The target is a nucleotidyltransferase domain-containing protein from Bacillota, and the binder is a 90-residue minibinder.

Target sequence: MNEKTALLDALRDGIVRLCAPCRIYVFNQKSSPSGEVTAVKLCVIVPGGDPRETESRLYVQLESDLPFDLLVYTQEEWDRLLQTRLSFARHIRETGRLLYAAD
Starting binder sequence: SRRRRRRRRRLRRLLKAARRISRRFRRRARRRGGRASPADRERRRHLLRAVYKPVEEVTASDSSPEARALKAEIARAMGSDYEAIKRAFQ

The two are predicted to dock like this:
């Protein structure tokens, strides 16, 4: 059990339940002096569908006390962006932290 | 009652959602010199509509002063989009 990440873990689990993502990255995180996570920005990669609809579903249905922002990409969009030099997707993959992977 | 507490809890979550959406798009506009792009305005409205639908569903069955106050807070968080969304929903 890790109490410092408990809110983030619950948020991760909620996202997984709502949209069955391929991966989730943390690309920005704020923590208290004691190490507790106090805010996050997440990149959620989903197998398909409409990422605008998925983003809406997550914002409306997630139950979290942790302040968060989301970016949602489909796997196809993500793969395309990774082929673009200096893209934000490459930045996230290279400097972000992997929070969840389906495989 | 337990049902009333659950409805108020849901409205508070929807208020948090409306505030998150509004904050995101204000931040994006500031990075663009204070001007929201047409795509961002359309996206903001789409997300806020998704919040509006469940607010109307919950408040149709809960006319308490607390539910009305929370709905008012949500409307304030939606800002200028609230009236357009409300008209289109009817």
């Amino acid at each position: 059990m890790n109490e410092k990440t408990a809110l983030l873990d619950a948020l991760r689990d909620g996202i997984v339940r709502l949209c069955a993502p391929c991966r989730i990255y943390v690309f920005n995180q704020k923590s208290s002096p004691s190490g507790e996570v106090t805010a996050v920005k997440l990149c959620v990669i989903v197998p398909g569908g409409d990422p605008r609809e998925t983003e809406s579903r997550l914002y409306v249905q997630l139950e979290s006390d942790l302040p968060f922002d989301l970016l949602v990409y489909t796997q196809e969009e993500w793969d395309r962006l990774l082929q673009t030099r200096l893209s934000f997707a490459r930045h996230i993959r290279e400097t972000g932290r992997l929070l969840y992977a389906a495989d | 009652s337990r049902r009333r507490r659950r409805r108020r809890r849901r409205l508070r979550r929807l208020l948090k959602a409306a505030r998150r959406i509004s904050r995101r798009f204000r931040r994006r506009a500031r990075r663009r010199g204070g001007r929201a792009s047409p795509a961002d305005r359309e996206r903001r409205r789409h997300l806020l509509r998704a919040v509006y639908k469940p607010v109307e569903e919950v408040t149709a069955s809960d006319s308490s002063p607390e539910a009305r106050a929370l709905k008012a807070e949500i409307a304030r968080a939606m800002g200028s989009d609230y009236e357009a969304i409300k008209r289109a929903f009817q």

Everything here is computed: the structures are models, the outcomes come from a model's score of the interface, and nothing has been measured at the bench.

The first trial makes one replacement in the binder, K to R at position 16 on the first helix. It ranks about level with the starting design, which remains the working design. K16 forms a salt bridge with the target's D65, whereas R16 only grazes S64 next door. The replacement keeps the positive charge but loses the modelled bridge, and the ranking hardly responds. That suggests the D65 contact contributes little in this setting.

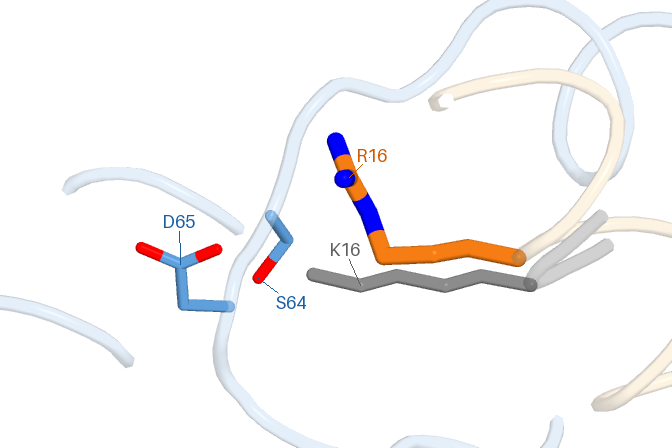
Close-up of K to R at binder position 16, with the old side chain in gray, the new one in orange and the target's S64 and D65 in blue. Each close-up shows one of several predicted models, with close polar atoms joined by dashes; only those that persist from model to model count as bonds in the text.

The next trial combines two replacements, R to Q at position 27 on the first helix and L to D at position 47 on the second. The pair is predicted to be tolerated, with no real change in rank, and the working design stays as it is. R27 has only a marginal contact with the target's D69, and Q27 has none that lasts. L47 packs against E55 and S56 on a target helix, while D47 has no steady partner. The binder also adopts a different pose, so the lost contacts cannot be weighed one by one, and neither replacement can be judged alone.

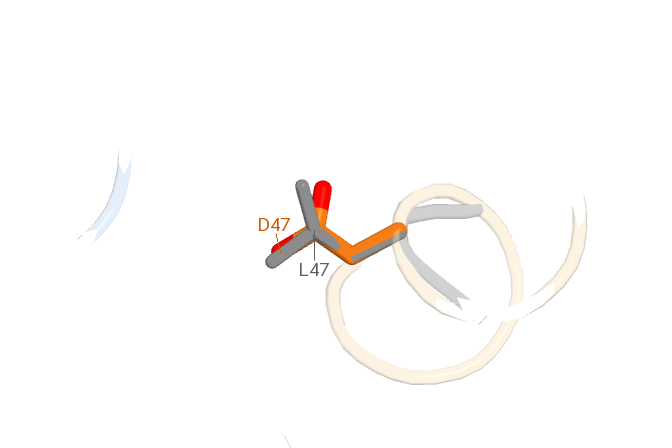
Close-up of L to D at binder position 47, with the old binder laid onto the new pose and no target residue close enough to be drawn.

At position 24, on the first helix, R is replaced by L. The variant ranks higher than the starting design and becomes the working design. R24 forms a salt bridge with the target's E55 and a hydrogen bond to the backbone of L70. L24 gives up both and instead packs against Y59 and D69, while K16 loses its bridge to D65. A likely reason for the gain is that a nonpolar side chain suits the aromatic face of Y59, and this outweighs the lost polar contacts.

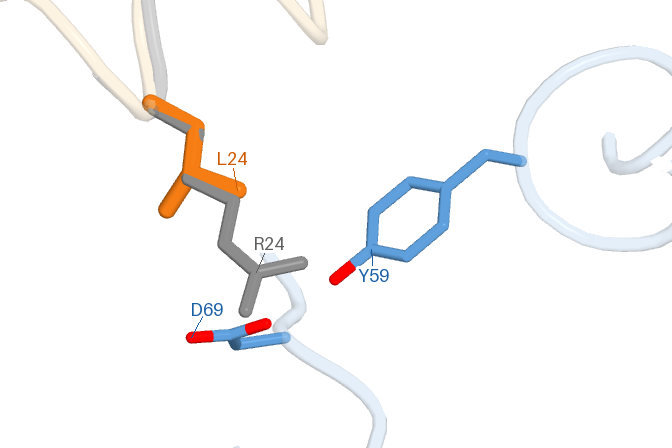
Close-up of R to L at binder position 24, with the old binder laid onto the new pose and the target's Y59 and D69 drawn.

Now R87, on the binder's last helix, is replaced by A. The change is predicted to impair binding, so R87 stays. Neither side chain has a steady contact with the target, which means the effect cannot come from a direct interaction. The pose does shift, and L24 no longer packs against D69. That may be part of the cost, but the contacts do not show why a change at position 87 should cause it.

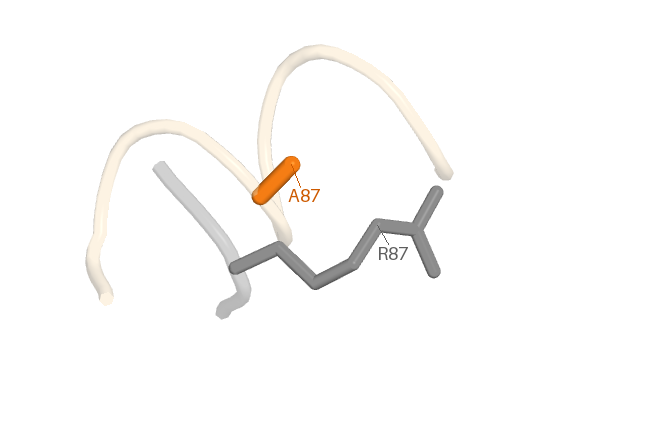
Close-up of R to A at binder position 87, where no target residue is close enough to be drawn.

Position 14, on the first helix, goes from L to Y. This variant ranks about the same as the working design and is not carried forward. L14 makes only light contact with the target's V60, at the end of a target helix, while Y14 packs against it properly. The larger aromatic ring reaches more of the valine, yet the prediction gives no credit for it. Fuller contact at this spot does not seem to be worth much by itself.

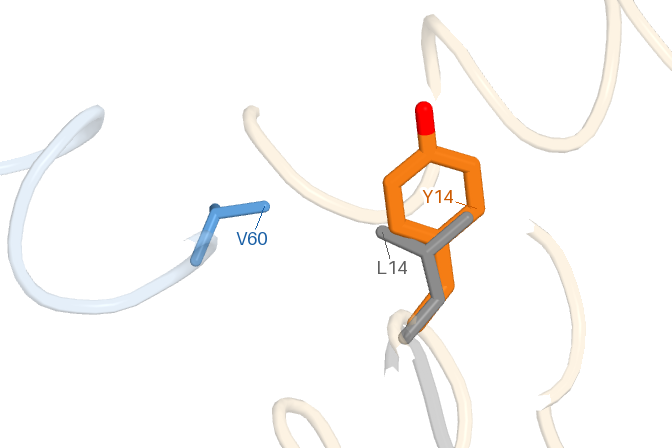
Close-up of L to Y at binder position 14, beside the target's V60.

On the second helix, E is replaced by R at position 42. The variant ranks lower, and the working design keeps E42. That glutamate forms a salt bridge with the target's R52, and R42 has no steady contact with the target at all. Charge offers a simple explanation: the replacement swaps an attractive pairing for two positive side chains that would tend to repel each other.

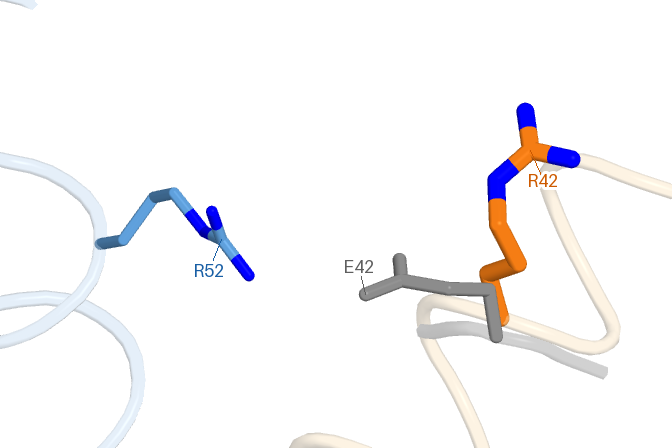
Close-up of E to R at binder position 42, with the target's R52 drawn.

The following trial returns to position 24 and cuts L down to A. It is predicted to bind more weakly than the working design, so L24 is retained. L24 packs against the target's Y59 and D69, but A24 does no more than brush F68 on a neighboring strand. Both side chains are nonpolar, so the likely difference is size: alanine is too short to fill the space that leucine occupies against Y59.

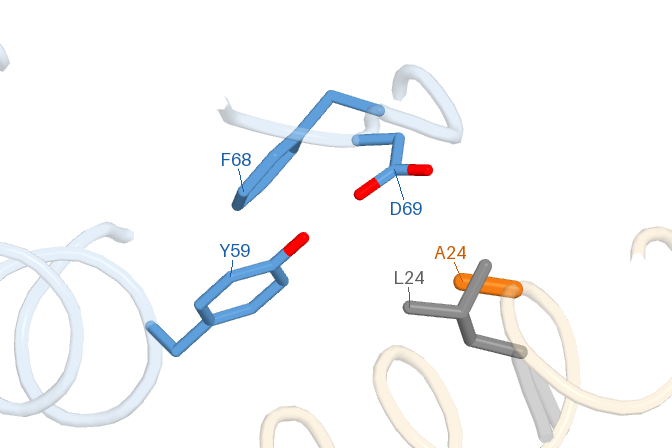
Close-up of L to A at binder position 24, with the target's Y59, F68 and D69 drawn.

Two replacements come together next, L to N at position 24 and R to Y at position 43 on the second helix. The pair is predicted to be severely damaging, and the working design is unchanged. Before the change, L24 packs against Y59 and D69, while R43 forms a salt bridge with E55 and a hydrogen bond to the backbone of L70. The model cannot place the variant reliably, so its new contacts cannot be read. The pair swaps a nonpolar side chain for a polar one and removes a positive charge facing E55. Either could hurt, and the trial does not separate them.

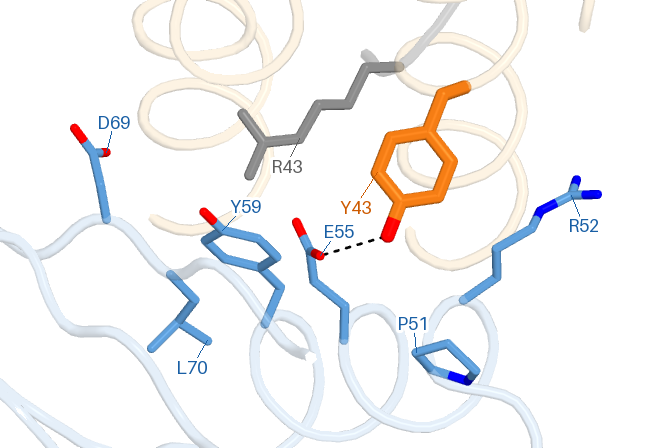
Close-up of R to Y at binder position 43, with target residues including R52, E55, Y59, D69 and L70 drawn.

Position 14 is tried again, this time with L replaced by F. The variant ranks lower and is set aside. As with tyrosine, the aromatic ring packs against the target's V60, where L14 makes only light contact. The contact list therefore looks better while the prediction gets worse, and nothing in the contacts accounts for the difference between F and Y.

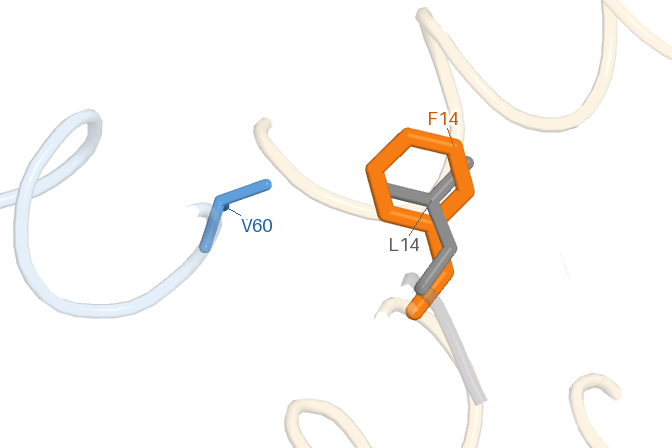
Close-up of L to F at binder position 14, beside the target's V60.

The next pair sits on the first helix: R to P at position 13 and K to R at position 16. Together they are predicted to improve binding, and both enter the working design. R13 packs against the target's E63 and forms a salt bridge with it, while P13 barely reaches it. K16 has no steady contact in this background, but R16 now forms the bridge to E63, and R20 gains a hydrogen bond to the backbone of L62. The positive partner for E63 has in effect moved from position 13 to position 16. The share of each replacement is unknown. K to R at 16 made no difference alone in the starting design, but that design still had R24. Proline usually fits poorly inside a helix, so its presence here is not a general recommendation.

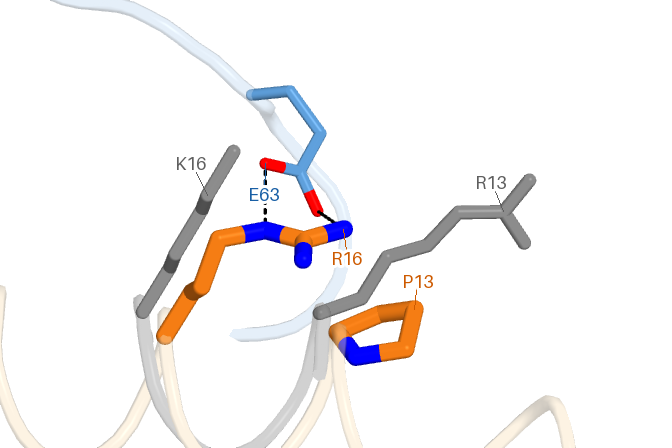
Close-up of R to P at binder position 13 and K to R at position 16, with the target's E63 drawn.

On the second helix, H is replaced by R at position 46. The variant ranks much higher and becomes the working design. H46 packs against the target's R52 and hydrogen-bonds to it. R46 still packs there and adds a salt bridge with E55. There are costs elsewhere: E42 loses its bridge to R52, R20 loses a hydrogen bond to the backbone of Y59, and R31 sits near K30, which carries the same charge. The most plausible source of the gain is the firm positive charge of arginine set against the acidic E55.

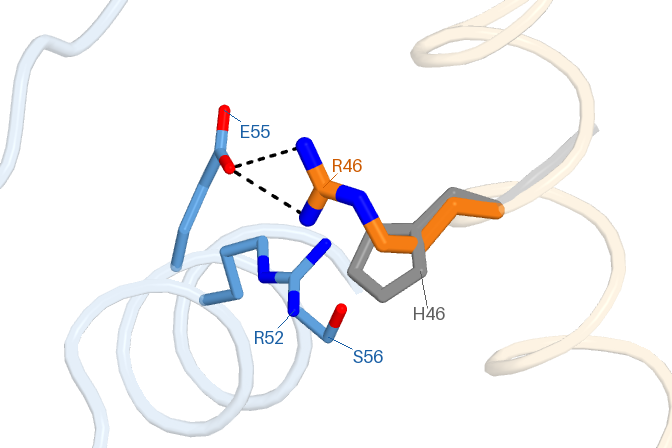
Close-up of H to R at binder position 46, with the target's R52, E55 and S56 drawn.

Position 17, on the first helix, changes from A to R. The replacement is predicted to be highly damaging, so A17 stays. Both side chains pack against the target's V60, and R17 also hydrogen-bonds to the backbone of V60, Q61 and L62. Its neighbors pay for this, as R20 loses its hydrogen bond to the backbone of L62 and I21 no longer packs against Y59. A large side chain probably crowds a place where the small alanine fits, and the added hydrogen bonds do not make up for it.

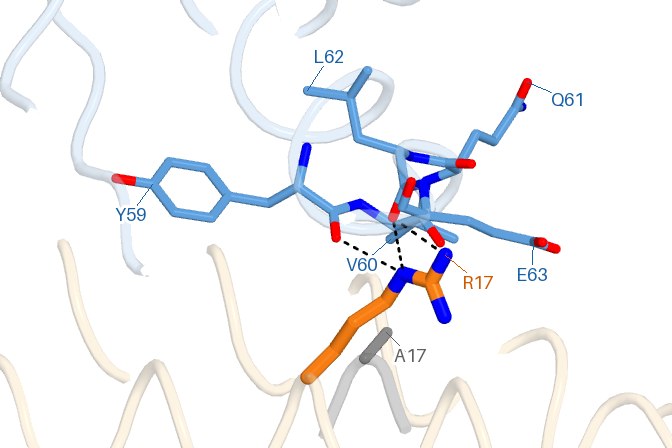
Close-up of A to R at binder position 17, with the target's Y59, V60, Q61, L62 and E63 drawn.

At position 14, L is now replaced by I. The result is predicted to bind more weakly, and L14 remains. The light touch that L14 has on the target's V60 disappears with I14. Losing so small a contact may contribute, but F lowered the rank here while gaining contact, so contact with V60 is a poor guide to this position.

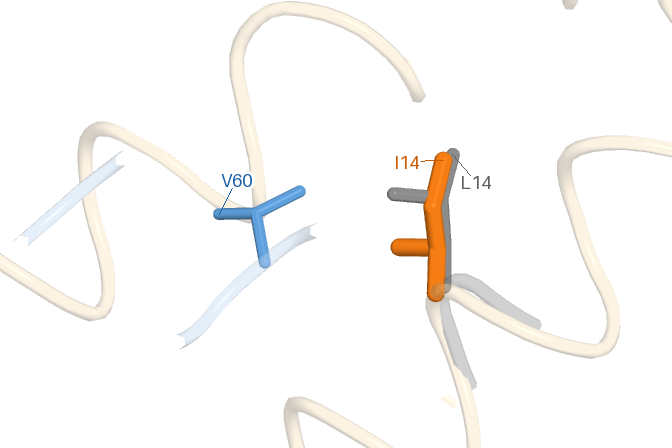
Close-up of L to I at binder position 14, beside the target's V60.

Another pair on the first helix follows, R to E at position 20 and R to L at position 27. It ranks far lower, and neither replacement is kept. In the working design R20 hydrogen-bonds to the backbone of the target's L62, and R27 only skims P67. The model does not settle on a dependable placement for the variant, so its contacts say nothing useful. A reasonable suspicion falls on E20, which brings a negative charge close to the acidic E63, but the two replacements were not tested apart.

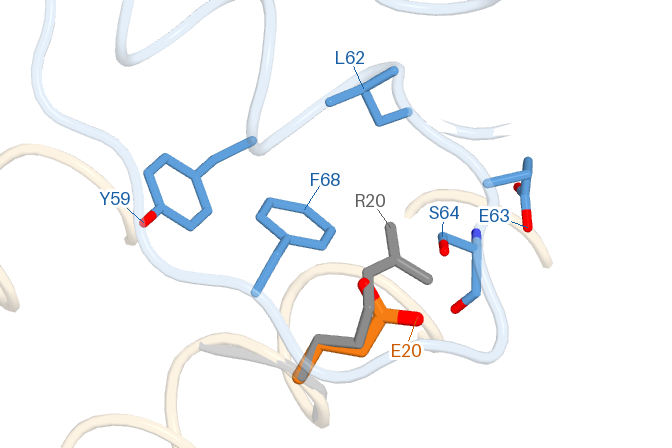
Close-up of R to E at binder position 20, with the variant laid onto the earlier design's pose and the target's Y59, L62, E63, S64 and F68 drawn.

R27 is then replaced by K alone. The variant ranks level with the working design, which stays in place. R27's slight contact with the target's P67 is lost, and K27 finds no steady partner, although R20 gains a hydrogen bond to the backbone of Y59. Since the charge is kept and the original contact was marginal, a neutral result is unsurprising.

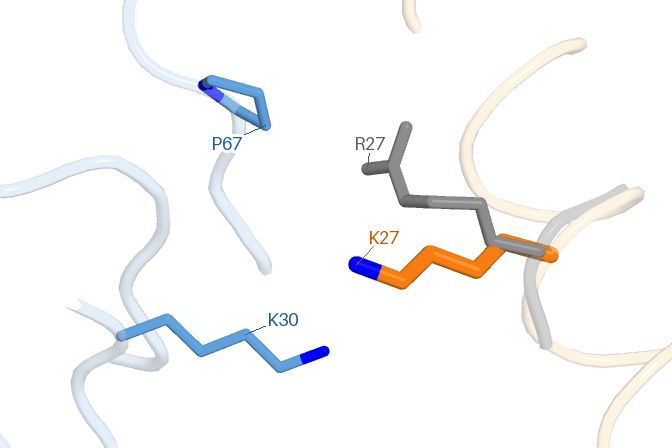
Close-up of R to K at binder position 27, with the target's K30 and P67 drawn.

Position 46 comes up once more, with R replaced by N. The variant is predicted to bind far more weakly, and R46 is kept. The arginine's packing against R52 and its salt bridge with E55 both vanish, leaving N46 without a steady contact. R20 gains a hydrogen bond to the backbone of Y59, but this does not rescue the design. Asparagine is shorter and uncharged, so it cannot replace the pairing with E55.

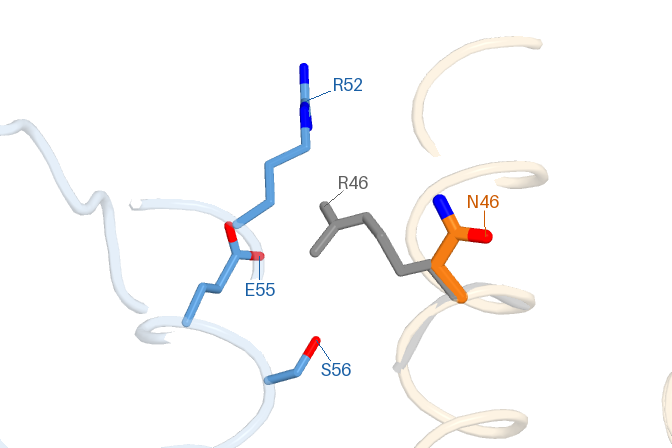
Close-up of R to N at binder position 46, with the target's R52, E55 and S56 drawn.

The best design overall is therefore the one reached with H to R at position 46. It also carries R to L at 24, R to P at 13 and K to R at 16, and it ranks far above the starting design.

Final binder sequence: SRRRRRRRRRLRPLLRAARRISRLFRRRARRRGGRASPADRERRRRLLRAVYKPVEEVTASDSSPEARALKAEIARAMGSDYEAIKRAFQ

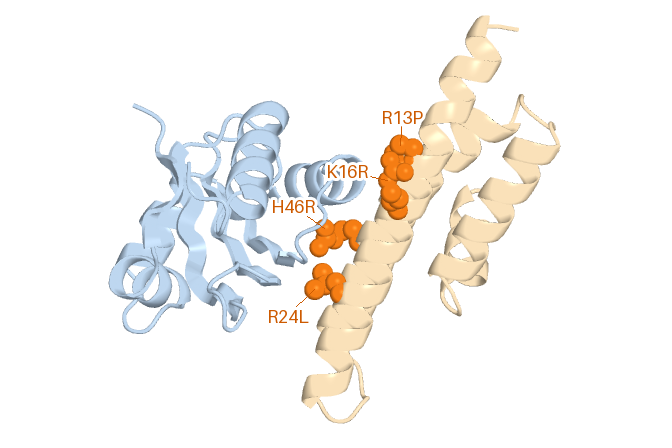
The whole final complex, with the target in pale blue, the binder in pale orange and the side chains that differ from the start shown as orange spheres.

The predictions favor a binder that places two helices against this target, with a nonpolar patch bordered by positive charge. The clearest lessons come from positions 24 and 46. Position 24 wants a nonpolar side chain long enough to pack against Y59: leucine ranks above both arginine and alanine. Position 46 wants arginine, which can pair with E55 while packing against R52; histidine ranks well below it, and so does asparagine.

Around these, small size matters at position 17, where alanine rests on V60 beside I21, which packs against Y59. Position 16 suits arginine facing E63, though that gain arrived together with proline at 13. R43 bridges E55 and D69 in the final model, and R20 hydrogen-bonds to the backbone of L62. Both look worth keeping, but each was changed only alongside another residue. R28, which bridges D69, was never tested.

What to avoid is a positive charge at position 42, facing R52, and bulk at position 17. Leucine is the safest choice at 14, where tyrosine is merely neutral and phenylalanine and isoleucine rank lower. Position 27 accepts lysine and matters little to the contacts. R87 is best left alone, even though the model gives no direct reason. Across the run, a longer list of contacts does not reliably mean a better prediction; what counts more is whether a new side chain leaves its neighbors in place.